Designing a minibinder against a flavodoxin-like domain

A phenylalanine at the start of a helix marks the binding site on this flavodoxin-like domain-containing protein, with other aromatic side chains and several lysines nearby. The binder is a helical protein of 64 residues. All structures and effects described here are model predictions, untested by experiment.

Target sequence: MKGIVVYDTSYGNTKKIAETITGTLKESGIEVDLFYVKNVKKLSAKDYDFLVLGSPTKFGTMSFVIRFLLGKVKSEEWMNKPFTAFDTENPENMEKKEYSAAEKIAERLRDKRMNQLLPVLKAAVLGQKGPLKEGEIDRTKDYARELAVKLKDEKV

Starting binder: NDDEIFAVAEALDAEVDEMQEIIEEIKEAAESDGERVRRLIARLERVMKRHKARIEELIALEEQ

Here is the predicted structure of the unmutated complex.
């Protein structure tokens, strides 16, 4: 089983979440590649069994670069494959699904018939440039361990 | 063509970040520094004008 984690980031906080997910999945015995979105030329379904996609939340939605990348995720190639999504966002807006990049990413991937394994991960940042709220790295590790369990269950 | 679309998308993201930065500075200045608030609003208007022009560029690229 091999997966891919792709992220965009403006100030490094979303990168930290992506790195934590990737590191925790590898510790759980799952092979996974990590790419900053600018280094991804092609997202081929033949190379990967699952997708994890993350973006900072910018005025309630994903970055334009992540939106463009989503256009390259072809439903006929990716349908039925597992996914999840994550974002960084202002804690004041976390109860509002319409203000989350991760929720909108997940909606787009569900529209492509992909299989969402977990609710999206919403990581709190204390300001535009961060830092991440205390405890968010540990919470991300717990989330990624749960994701690893779900991915291993798909194998069966 | 995808390289051109990607470059425009990157520039749009940078403009969004700049607009958010200006808005946060406006919130910080609003109680005590009206001249700074006016300068920040002018900067924001300039970024918004660039943003609109760049969205039109993206639409034109996608129509090719």

Each trial makes one mutation in the parent, the best design so far, and is compared with it.

1. What happens when binder Ala9, in the first helix, mutates to Ser? Result: the calculation favors it, and Ser9 joins the parent. Both side chains rest against target Phe64 and Val65, so local contacts do not explain the gain. A new salt bridge between binder Glu62 and target Arg67 may contribute.

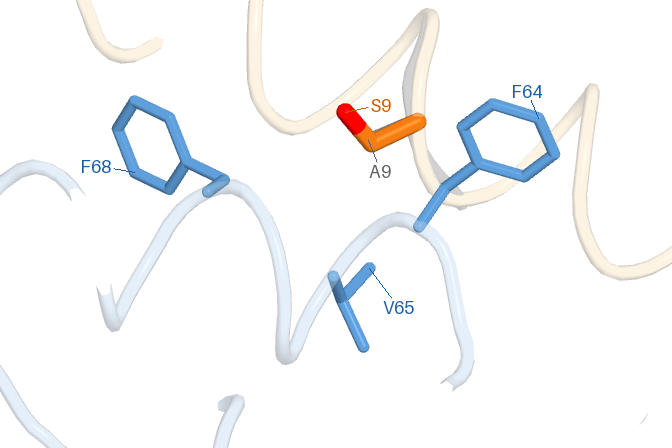
Ala9 to Ser (old side chain gray, new orange) beside target Phe64, Val65 and Phe68 (blue). Only one of the repeated predictions is pictured each time, with dashes for its possible hydrogen bonds; the text counts only contacts that most of the models share.

2. How does binder Gln20 to Glu fare, adding a charge to the same helix? Result: the calculation is indifferent, and Gln20 stays. The similarly shaped glutamate keeps the contacts with target Phe59 and Gln128, while binder Glu21 loses a backbone hydrogen bond with Gln128.

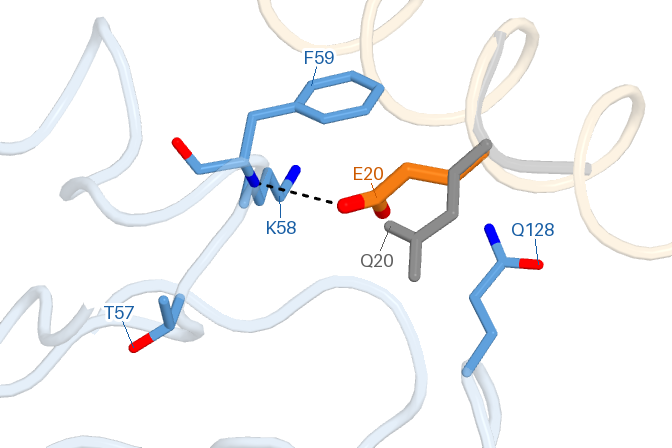
Gln20 to Glu near target Lys58, Phe59 and Gln128.

3. What does binder Leu12 to Met do? Result: it is neither favored nor disfavored, so Leu12 remains. Both residues lie against target Phe64, and a flexible, nonpolar methionine can plausibly fill the same space.

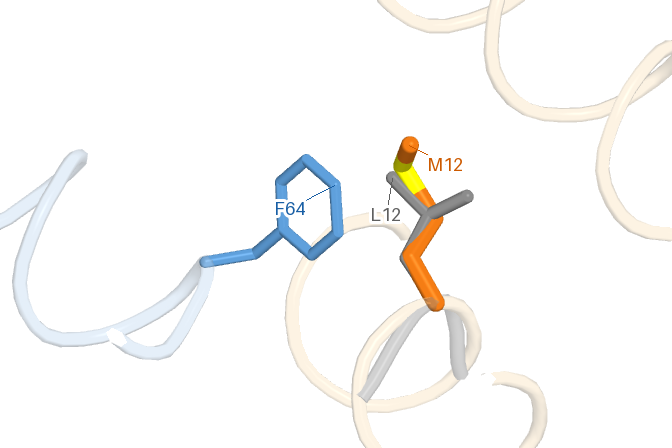
Leu12 to Met beside target Phe64.

4. What about binder Gln20 to Leu? Result: this mutation is favored and carried forward. Leucine keeps target Phe59 and Gln128 and also reaches Lys58, probably suiting the ring and the lysine's hydrocarbon stem better than an amide does. Elsewhere, binder Asp3 gains a salt bridge with target Lys41, and binder Glu21 meets target Lys129.

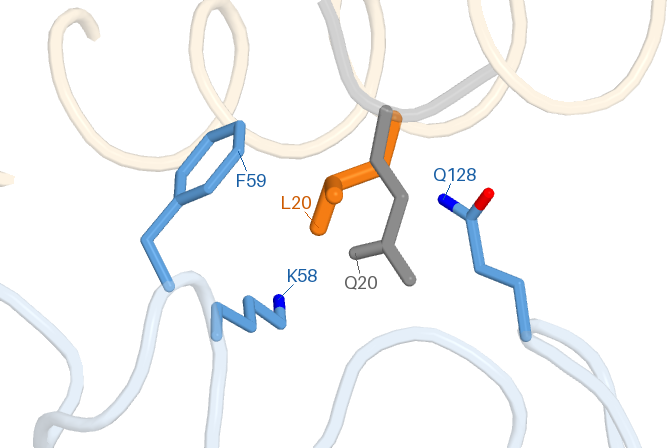
Gln20 to Leu near target Lys58, Phe59 and Gln128.

5. Does removing a charge with binder Glu24 to Gln matter? Result: the calculation sees little difference, and the parent stands. Either residue only grazes target Gln128, so there seems little to gain or lose here.

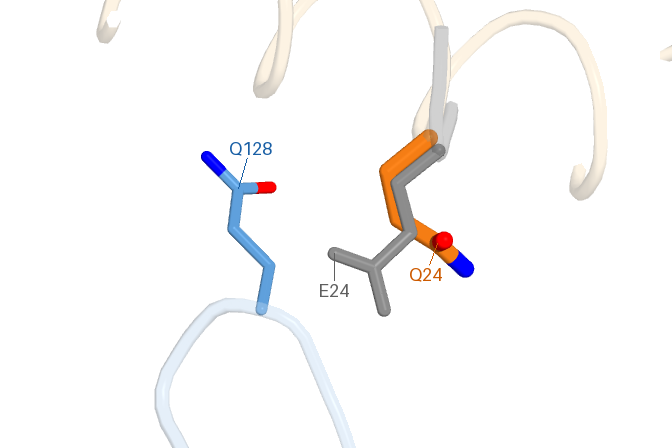
Glu24 to Gln near target Gln128.

6. What follows from shortening binder Glu21 to Asp? Result: the two come out about level, and Glu21 is kept. Aspartate preserves the hydrogen bond to target Tyr11 but no longer reaches Lys129, a contact that appears dispensable.

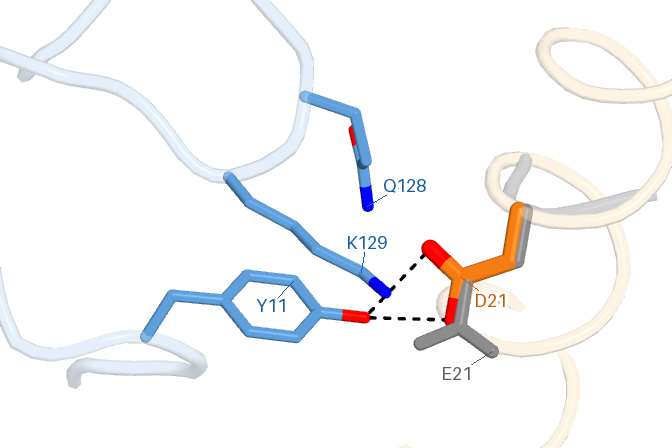
Glu21 to Asp near target Tyr11, Gln128 and Lys129.

7. How does the calculation treat binder Asp17 to Asn? Result: it has no clear preference, so Asp17 stays. Asparagine retains the hydrogen bond to target Ser10 but gives up the salt bridge with Lys58 and the backbone hydrogen bond with Gln128. Competition from water may make such bonds worth little.

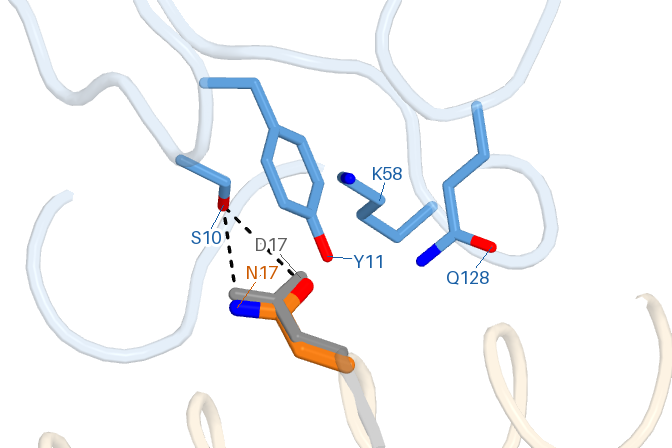
Asp17 to Asn among target Ser10, Tyr11, Lys58 and Gln128.

8. What if binder Leu12 mutates to Lys? Result: the calculation strongly disfavors it, and it is dropped. Leucine lay against target Phe64, whereas the variant cannot be placed reliably on the target. A charge probably suits this nonpolar contact poorly.

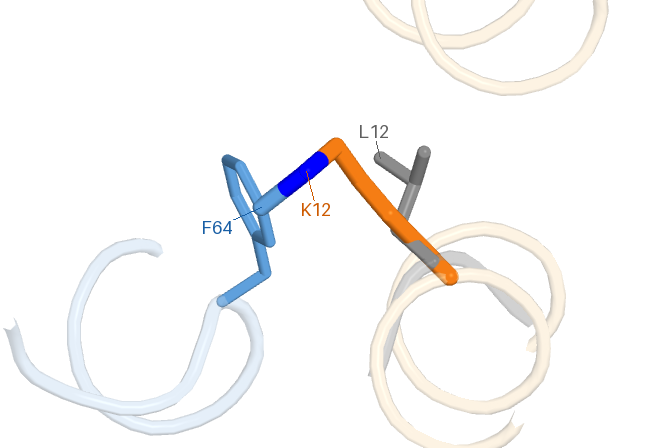
Leu12 to Lys beside target Phe64.

9. What is the effect of binder Glu10 to Val, in the first helix? Result: essentially none, and the parent is unchanged. Valine still touches target Lys38 but loses the salt bridge to it and the contact with Val65, suggesting that neither is crucial.

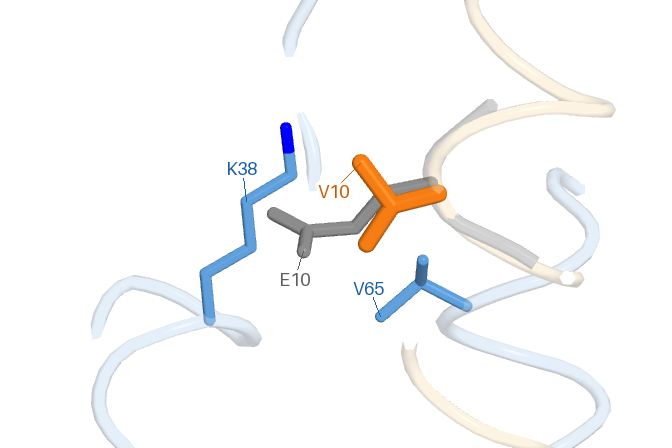
Glu10 to Val near target Lys38 and Val65.

10. And binder Glu10 to Ser? Result: the calculation is again neutral, leaving Glu10 in place. Serine forms no salt bridge and only brushes target Lys38 and Val65, so this position seems to bear little load.

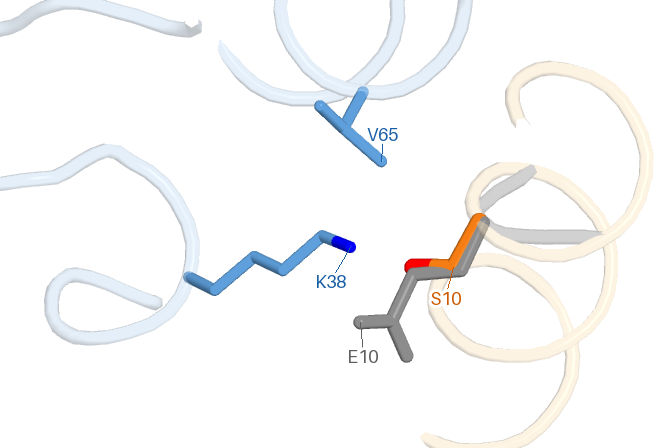
Glu10 to Ser near target Lys38 and Val65.

11. How does an aromatic ring fare, with binder Leu12 to Phe? Result: it is heavily disfavored, and Leu12 is retained. The ring still meets target Phe64, but binder His51 loses its contact with that residue, and other contacts shift along the interface. Since methionine is tolerated, rigid bulk may be what crowds this spot.

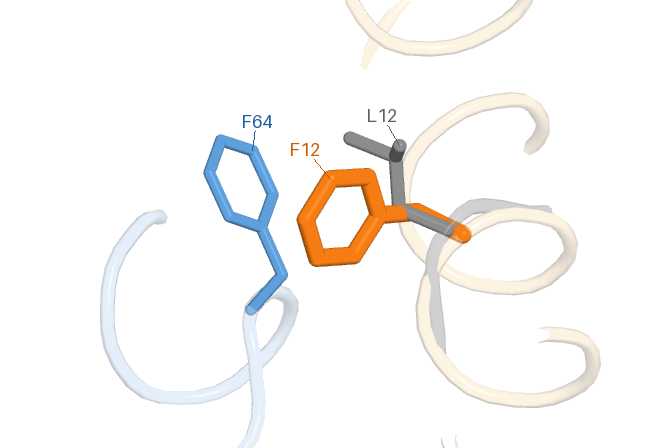
Leu12 to Phe beside target Phe64.

12. What does binder His51 to Tyr do in the second helix? Result: it roughly ties with the parent and is not adopted. Tyrosine touches target Phe64 as histidine did, and binder Ile55 joins it there. Binder Glu24 gains a hydrogen bond to the backbone of target Gln128 while binder Asp17 loses its bond with that residue, with no net benefit.

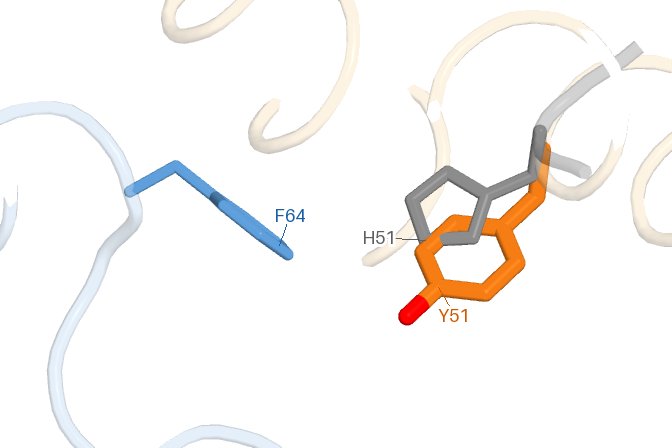
His51 to Tyr beside target Phe64.

13. What happens with a nonpolar replacement, binder Asp17 to Leu? Result: the calculation leans neither way, and Asp17 remains. Leucine trades the polar bonds with target Ser10, Lys58 and Gln128 for packing against Ser10 and Tyr11, and binder Glu21 loses its hydrogen bond to Tyr11. The new packing may offset these losses.

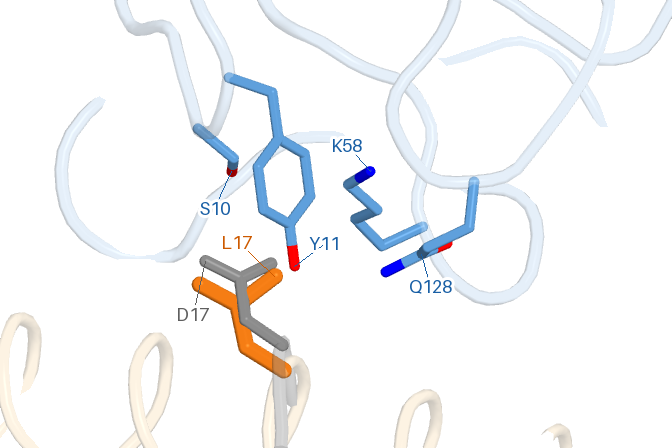
Leu in place of Asp17, among target Ser10, Tyr11, Lys58 and Gln128.

14. How does enlarging binder Leu20 to Trp turn out? Result: it is disfavored by the calculation, so Leu20 stays. Tryptophan keeps target Phe59 and Gln128 but loses Lys58, which only leucine reaches among the residues tried here. The broad ring probably fits this loop surface less well.

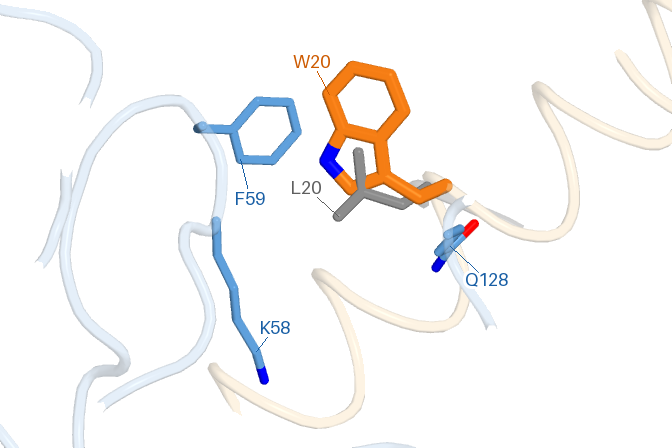
Leu20 to Trp near target Lys58, Phe59 and Gln128.

15. What comes of binder Phe6 to Ser, early in the first helix? Result: it is sharply disfavored and discarded. Phenylalanine spans target Lys38, Val65 and Phe68, and with serine the model finds no dependable binding arrangement. A small polar side chain presumably leaves this largely nonpolar patch uncovered.

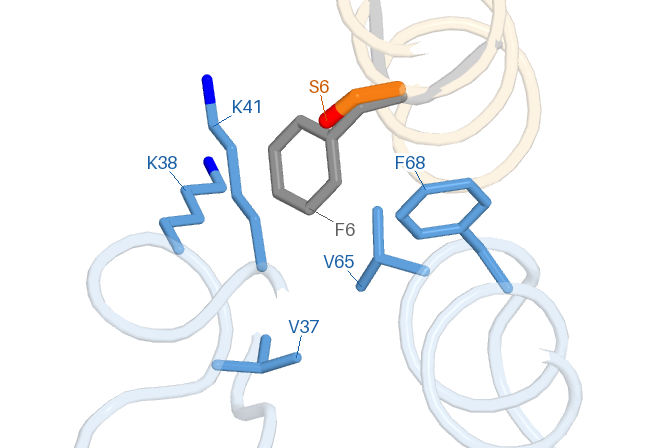
Phe6 to Ser, overlaid on the parent's pose, near target Val37, Lys38, Val65 and Phe68.

16. What does binder His51 to Phe bring? Result: the calculation favors it, and Phe51 enters the parent. The ring lies against target Phe64, and binder Ile55 comes into contact there too. Tyrosine also brings in Ile55 without a benefit, so the gain may come from a ring with no polar group.

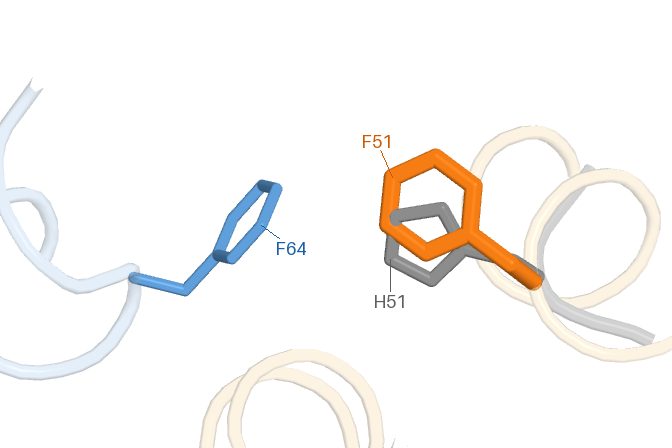
His51 to Phe beside target Phe64.

17. With Phe51 present, how does binder Asp17 to Asn fare? Result: it is on a par with the parent, which keeps Asp17. Asparagine holds the hydrogen bonds with both target Ser10 and Gln128 this time, but again loses the Lys58 salt bridge at no evident cost.

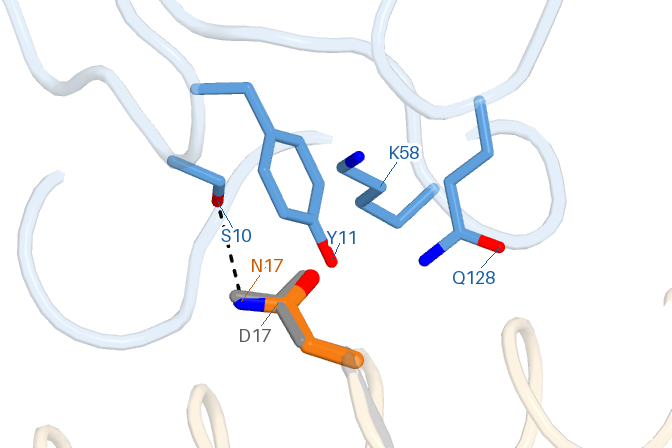
Asp17 to Asn among target Ser10, Tyr11, Lys58 and Gln128.

The best design combines Ala9 to Ser, Gln20 to Leu and His51 to Phe. The calculation strongly favors it over the start and predicts its interface with confidence.

Final binder: NDDEIFAVSEALDAEVDEMLEIIEEIKEAAESDGERVRRLIARLERVMKRFKARIEELIALEEQ

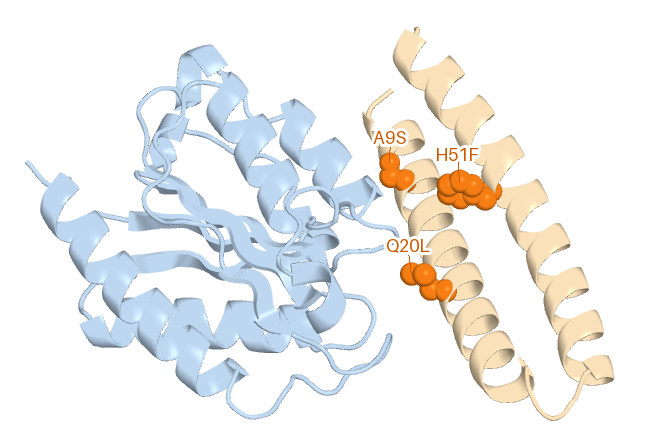
The final complex, with the target pale blue, the binder pale orange and the mutated side chains as orange spheres.

For this target, the predictions favor well-fitted nonpolar cover for its phenylalanines. Target Phe68 and Val65 take a large hydrophobic residue, Phe, at binder position 6. Target Phe64 takes Leu or Met at position 12 and Phe at 51, supported by binder Ile55 and Leu58, with Ser preferred to Ala at 9. The target's Lys58 and Phe59 loop is best served by a medium-sized aliphatic residue, Leu, at 20. Binder Asp13 hydrogen bonds to the backbone of target Phe64 and Val65, though no trial tests its importance.

The predictions are permissive at binder positions 10, 17, 21 and 24, where individual polar contacts or charges can be given up with little change. They weigh against a small polar residue at 6, lysine or a rigid ring at 12, and a ring as large as tryptophan at 20.